The target is a response regulator from Eubacteriales.

Target sequence: MQPKVNILFIEDERNILTFVTKLLYGHNYKVTTAITGTGGLQLINSICPDLILLDLGLPDMDGQTIIQQVREWSDCSIIVISARTNEHEKVKALDLGADDYITKPFGSAELLARIRTSLRHSTRMNTSSDQTLPPLQMW

Starting binder: PIDLERITEEDVDRIYEMLKEGKLSEEELKAILDAIYGPGFGADYDKIFIDEEFVEMMKDFVRERQ

Here is the predicted structure of the unmutated complex.
């Protein structure tokens, strides 16, 4: 059994935070939450999440700043969830390094599927070389 | 017909059918969500689509409150 995927969810809307956290917990994810961009950045450094769910409309900073800062040192999965439907904002987030962009309102099944896809892609790209070394290592 | 203080899993299935048929008003949906998830949750009803995964979550909440 593999350890649970660690997801950081940065969202200031309490009802959405609670709902998504329970949804992900029910699907065998470990979830850590932050309600501010500053809190989220501190947690990113301390817990090193496998995937970040990021709302851009944070109370203390532009959430796109978080994408920029994480991408200075990490290729972890970043999925943006935002009420911003403007094409320019979507393109900007993706150009900064977000792996996906989900607009509110969103479907629970859609969110789960995009998380699975992003993690599958990230695992292959991060090349811990488990396909070439660990499976054939005979002791 | 739905007792908001005693919503059952069968009631959740009926709610989903009514929603798909367009038979729930905005006010009715907000009241149902408040009853299941707690006061104030209904105000955010327009941020998450109610799909089959959402329905399963509603059933889980109802089950845990039994």
């Amino acid at each position: 059994m593999q350890p649970k995927v660690n997801i950081l969810f940065i969202e200031d809307e309490r009802n959405i935070l609670t709902f998504v956290t329970k949804l992900l917990y029910g699907h065998n994810y470990k979830v850590t939450t932050a309600i501010t961009g500053t809190g989220g950045l501190q947690l990113i450094n301390s817990i090193c999440p496998d995937l970040i769910l990021l709302d851009l409309g944070l109370p203390d900073m532009d959430g796109q700043t978080i994408i920029q800062q994480v991408r200075e040192w990490s290729d972890c999965s970043i999925i943006v969830i935002s009420a911003r439907t403007n094409e320019h904002e979507k393109v900007k987030a993706l150009d900064l390094g977000a792996d996906d962009y989900i607009t509110k309102p969103f479907g629970s099944a859609e969110l789960l599927a995009r998380i699975r896809t992003s993690l599958r892609h990230s695992t292959r790209m991060n090349t811990s070389s488990d396909q070439t070394l660990p499976p054939l290592q005979m002791w | 017909p739905i007792d908001l203080e005693r919503i059952t899993e069968e009631d959740v299935d009926r709610i989903y059918e009514m929603l798909k048929e367009g038979k729930l008003s905005e006010e009715e949906l907000k009241a149902i969500l408040d009853a299941i998830y707690g006061p104030g949750f209904g105000a955010d009803y327009d941020k998450i689509f109610i799909d089959e995964e959402f329905v399963e979550m509603m059933k889980d909440f109802v089950r845990e409150r039994q």

Nothing here rests on a binding experiment; the structures and outcomes are all computed predictions.

## Asp51 to glutamine

D51Q underperformed the starting design in silico. It replaced a negative charge in a binder loop with a longer, neutral amide. Neither design could be placed reliably on the target, so no contact explained the loss, and the start remained the running best.

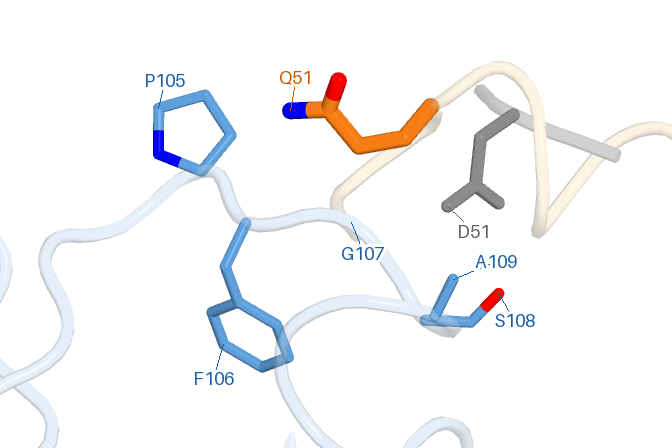
D51Q near target residues Pro105 to Ala109, with the old side chain in gray, the new one in orange and the target's residues in blue. Only one of the repeated predictions is pictured each time, with dashes for its possible hydrogen bonds; only those that persist from model to model count as bonds in the text.

## Phe41 to isoleucine

F41I was predicted to bind more weakly than the start. A branched aliphatic side chain took the place of an aromatic ring in the binder's third helix. With both binding modes uncertain, the ring's role could not be seen, but Phe41 stayed.

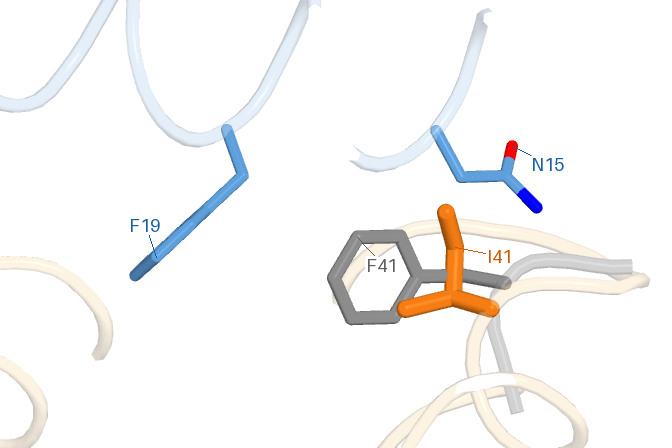
F41I with target Asn15 and Phe19.

## Tyr37 to leucine

Y37L came out about level with the start. Trading a phenol for a smaller hydrophobic group in the binder's second helix left the docking unresolved, and the substitution was not carried forward.

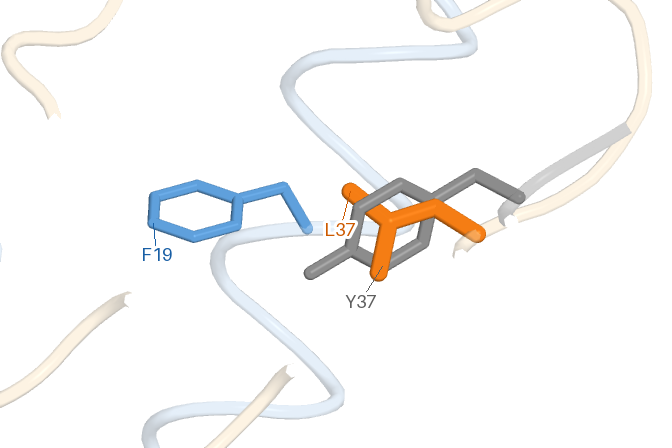
Y37L beside target Phe19.

## Ile48 to valine

With I48V, the binder underperformed in silico. Valine shortened this loop side chain by one carbon, leaving less hydrophobic surface to bury. That may have mattered, though there was no dependable complex to check it against. Ile48 was retained.

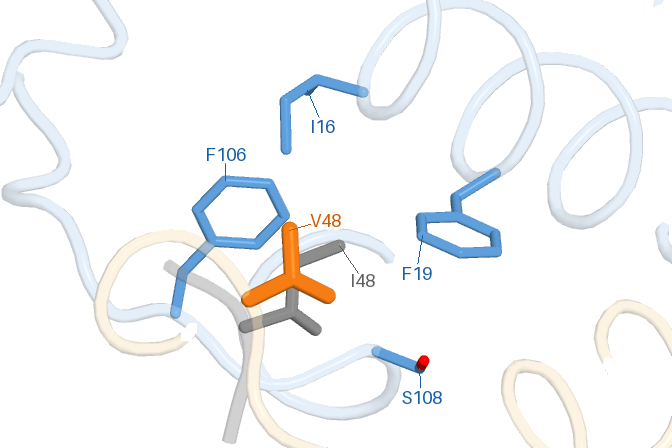
I48V with target Ile16, Phe19, Phe106 and Ser108.

## Lys47 to glutamate

Predicted binding weakened with K47E, a charge reversal in the binder's third helix. The placement was again too uncertain to blame a particular target residue, and the start was still the running best.

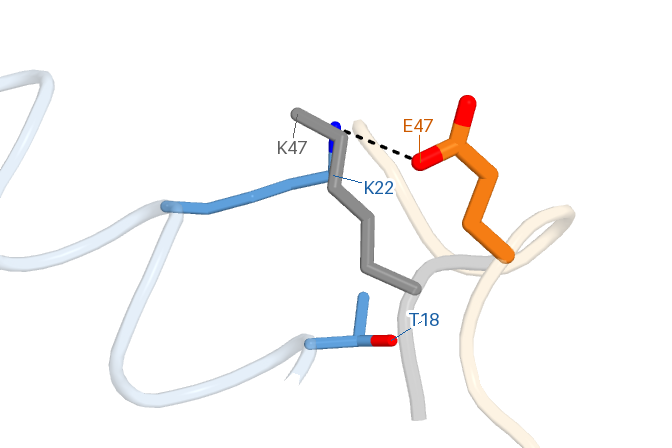
K47E with target Thr18 and Lys22, the old binder superimposed on the new pose.

## Phe49 to lysine

F49K outperformed the start in silico and became the running best. The binder now had a well-defined position, with its loop residue Lys49 lying against target Pro105, Phe106 and Gly107 and forming a backbone-to-backbone hydrogen bond with Phe106.

That bond does not require lysine, so the benefit may have been indirect. A flexible side chain that can pack with its stem and leave its charge in water might let the two loops meet more easily than a bulky ring would.

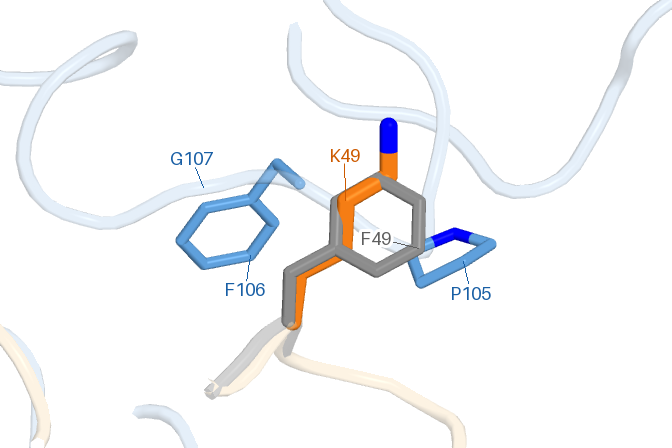
F49K with target Pro105, Phe106 and Gly107.

## Asp51 to arginine

D51R, made on the F49K design, was predicted to bind far more weakly and was dropped. Binder Asp51 had rested against target Ser108 and hydrogen-bonded to the backbone of Ser108 and Ala109; with arginine, the binding mode became uncertain.

Those target residues begin a helix, where exposed backbone NH groups favor a short, negatively charged acceptor. Arginine is long and positive, which probably made it a poor match. The same preference would fit the earlier loss with neutral glutamine.

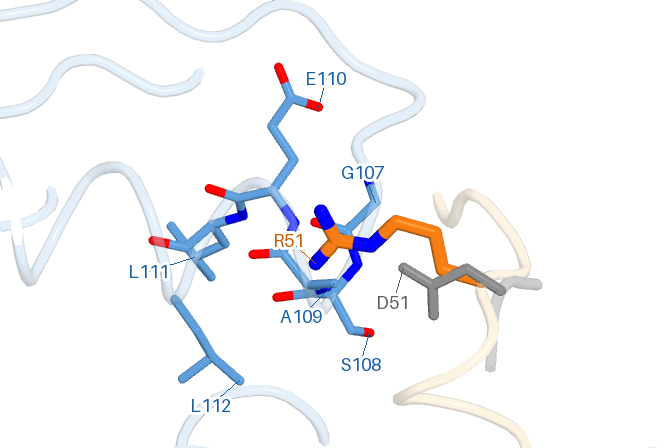
D51R overlaid on the earlier design's pose, with target residues Gly107 to Leu112.

## Met57 to isoleucine

M57I made little difference in silico. From the binder's fourth helix, both side chains packed against target Phe19, Lys22 and Leu23, suggesting that this patch accepts either medium-sized hydrophobic shape. The running best kept Met57.

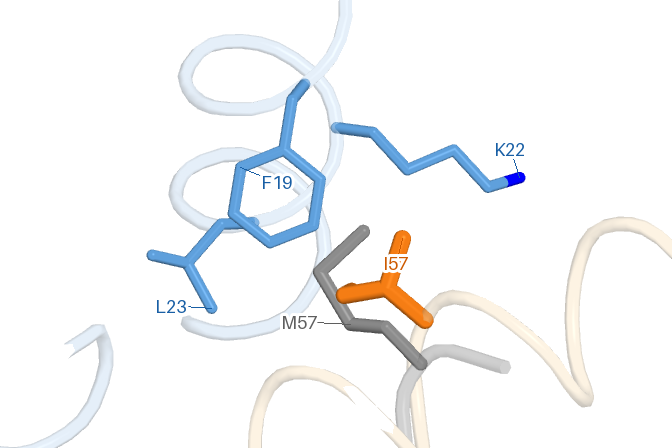
M57I with target Phe19, Lys22 and Leu23.

## Asp46 to isoleucine

The D46I variant underperformed the running best in silico and was set aside. Asp46, in the binder's third helix, had only grazed target Pro105, yet the variant no longer docked convincingly. So marginal a contact does not explain the loss; a hydrophobic residue here may have disturbed the binder's own local structure.

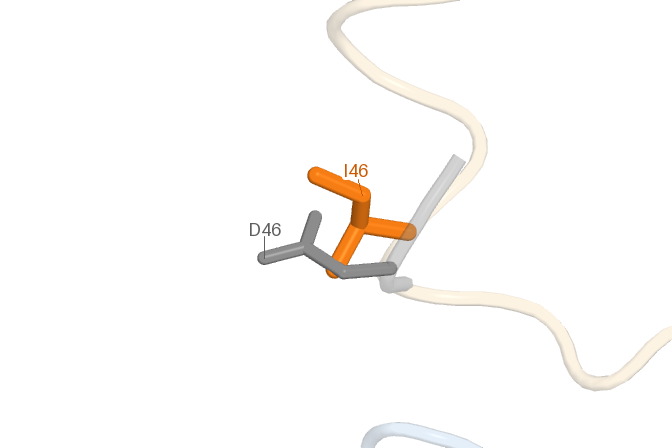
D46I, with no target residue near enough to be shown.

## Ile48 to phenylalanine

I48F was predicted to bind more tightly, and F49K+I48F became the running best. Binder Ile48 had contacted target Ile16, Phe19 and Phe106, and phenylalanine kept the same partners. The larger ring presumably filled this hydrophobic site more completely, with the target's aromatic residues as suitable neighbors. That reading also agrees with the earlier loss on shrinking to valine.

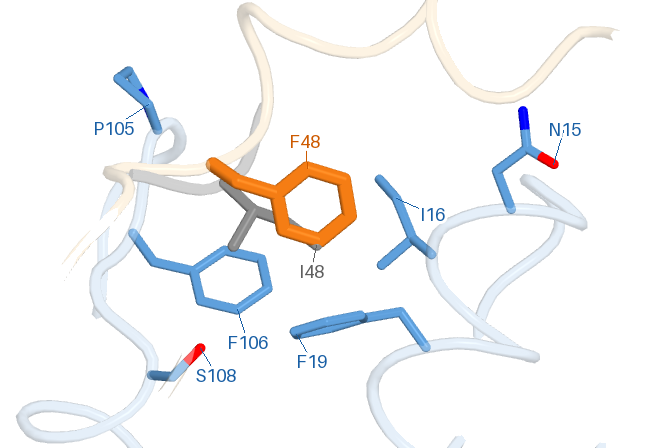
I48F among target residues including Ile16, Phe19 and Phe106.

## Phe41 to leucine

F41L underperformed by a wide margin in silico. Binder Phe41 had lain against target Asn15 and Phe19, whereas the leucine variant had no reliable placement. Since isoleucine had also lost ground here, hydrophobicity alone seemed insufficient, and the ring's reach or flat face probably mattered. Phe41 was kept.

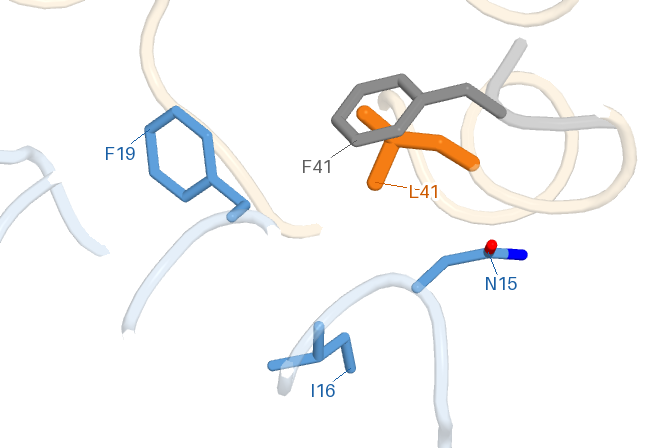
F41L with target Asn15, Ile16 and Phe19.

## Asp46 to methionine

Modelled binding was much weaker with D46M, so Asp46 stayed. Like aspartate, methionine only brushed target Pro105. The changes lay elsewhere: binder Lys47 gained packing against target Glu13, while binder Asp51 lost its packing against target Ser108.

Both hydrophobic replacements at position 46 had thus fared worse than aspartate. An effect on how the adjoining loop sits is plausible, although the contacts do not establish it.

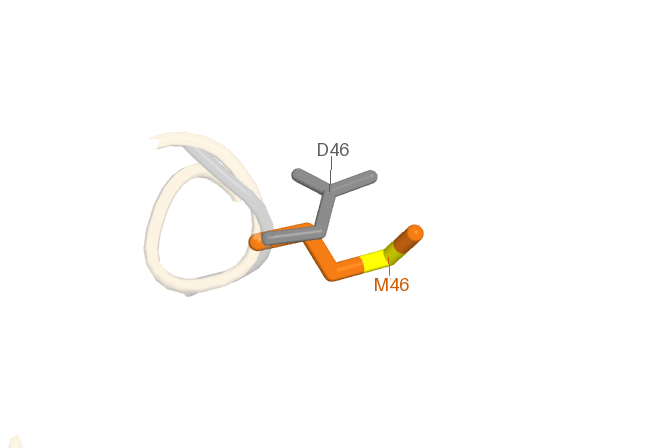
D46M, with no target residue within drawing distance.

## Tyr37 to phenylalanine

Y37F strongly outperformed the running best in silico and was carried forward, giving F49K+I48F+Y37F. The substitution removed only a hydroxyl, and the ring packed against target Phe19 both before and after. Elsewhere, binder Glu53 lost its contact with target Leu23.

These contacts do not account for so large a gain. One possibility is that the hydroxyl was costly to bury in nonpolar surroundings. Leucine also lacked it and had made no difference, but it gave up the ring too and was tried before the binder had a settled position.

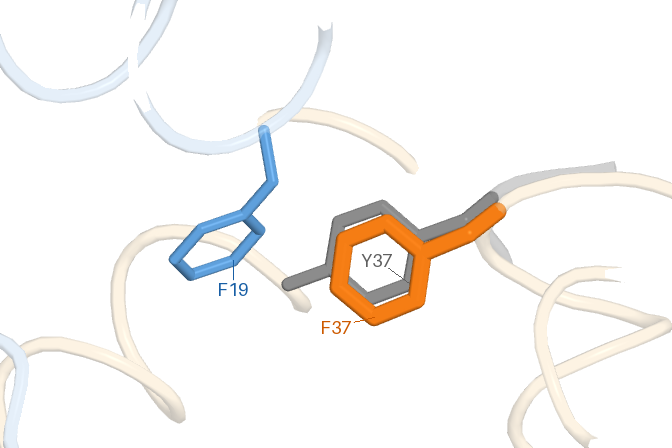
Y37F beside target Phe19.

## Phe48 to lysine

F48K was predicted to bind far more weakly and was discarded. Where binder Phe48 had nestled against target Ile16, Phe19 and Phe106, lysine found no consistent partner, and the binder adopted a different pose. Burying a charge among nonpolar side chains is unfavorable, which likely drove the rearrangement.

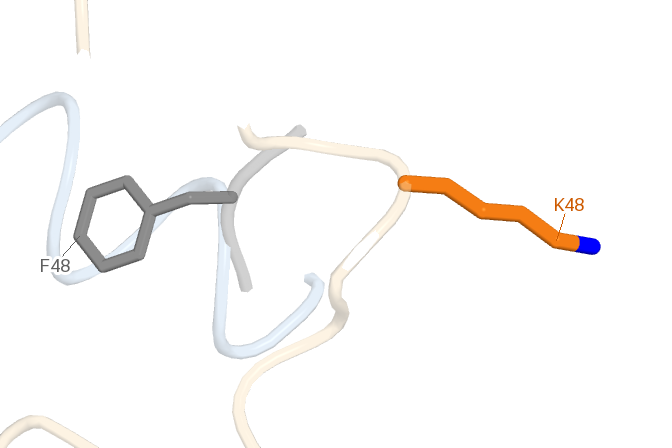
F48K, with the old binder superimposed on the new pose and no target residue close enough to show.

## Met57 to tryptophan

In silico, M57W underperformed heavily, leaving the running best unchanged. Tryptophan kept methionine's contacts with target Phe19 and Lys22 but reached Thr18 instead of Leu23. Binder Phe37 and Phe41 both came away from target Phe19, and binder Lys47 lost its backbone hydrogen bond with target Phe106.

A new hydrogen bond from binder Asp51 to target Ser108 and packing of binder Glu53 against target Leu23 did not compensate. Given that isoleucine was tolerated, the likely problem was size, with the indole crowding the other groups around Phe19.

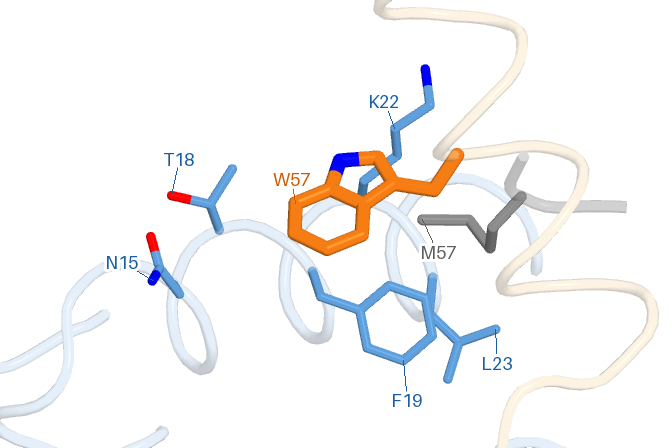
M57W with target Asn15, Thr18, Phe19, Lys22 and Leu23.

## Phe48 to valine

F48V sharply weakened predicted binding, and Phe48 was retained. Valine still touched target Phe19 and Phe106 but no longer reached Ile16, while binder Glu53 regained contact with target Leu23. The site was probably underfilled, consistent with the order seen across the hydrophobic variants here: phenylalanine, then isoleucine, then valine.

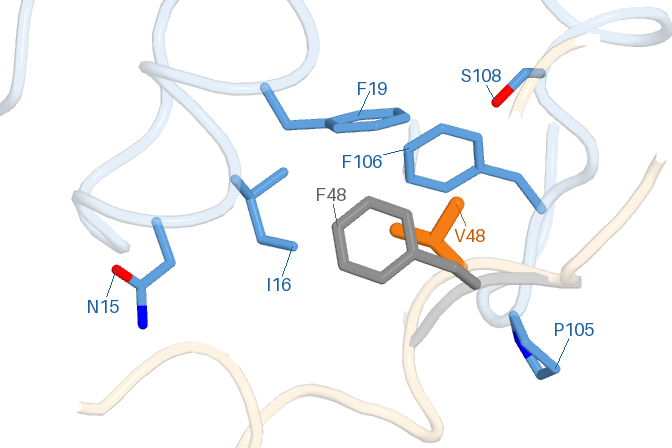
F48V among target residues including Ile16, Phe19 and Phe106.

## Glu53 to aspartate

E53D greatly underperformed the running best in silico and was not kept. From the binder's fourth helix, Glu53 had hydrogen-bonded to target His27 and packed against Ser108, Ala109 and Leu112. Aspartate preserved only the Ala109 contact, and binder Asp51 also lost its packing against Ser108. As the charge was unchanged, glutamate's extra methylene apparently supplied the necessary reach.

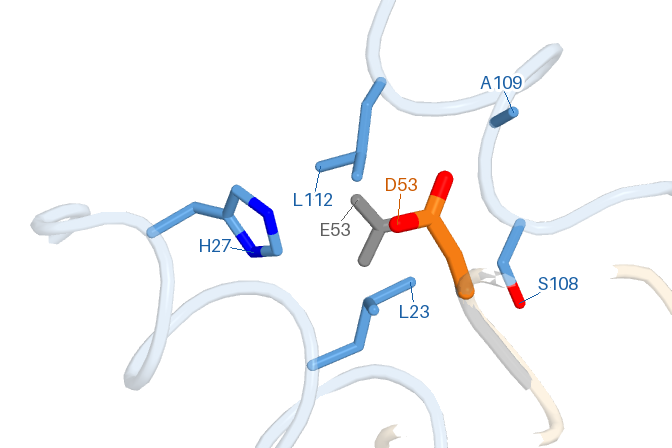
E53D with target Leu23, His27, Ser108, Ala109 and Leu112.

## The overall best and what the target favors

The best design was Y37F+I48F+F49K, which far outperformed the start in silico and had a confidently predicted interface.

Final binder: PIDLERITEEDVDRIYEMLKEGKLSEEELKAILDAIFGPGFGADYDKFKIDEEFVEMMKDFVRERQ

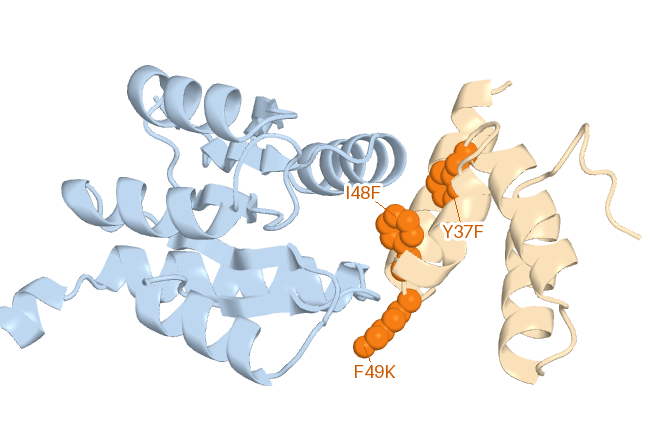
The whole final complex, with the target in pale blue, the binder in pale orange and the side chains that differ from the start as orange spheres.

The predictions favor a hydrophobic cluster around target Phe19, built from binder Phe37, Phe41, Phe48, Phe54 and Met57. Phenylalanine did best among the residues tried at 37, 41 and 48, with Phe48 also reaching target Ile16 and Phe106. Position 57 suited a medium-sized side chain, either methionine or isoleucine.

Beside that cluster, they favor precise polar contacts. Binder Lys47 and Lys49 paired with the backbone of target Phe106, with lysine preferred to phenylalanine at 49. A short acid at binder position 51 capped the target helix at Ser108 and Ala109, and a longer one at 53 reached target His27.

The final model also had salt bridges from binder Lys47 to target Glu13 and from binder Glu64 to target Lys22, against which binder Phe61 packed. Binder Asp44 and the Gly40 backbone hydrogen-bonded to target Asn15, although Asp44 sat near the like charge of target Glu13. Positions 40, 44, 54, 61 and 64 were never varied, so their importance is untested.

The predictions argue against aliphatic replacements at 41, a small or positively charged residue at 48, tryptophan's bulk at 57, replacing Asp51 or shortening Glu53. They also disfavor charge reversal at 47 and hydrophobic residues at 46, even though Asp46 hardly met the target.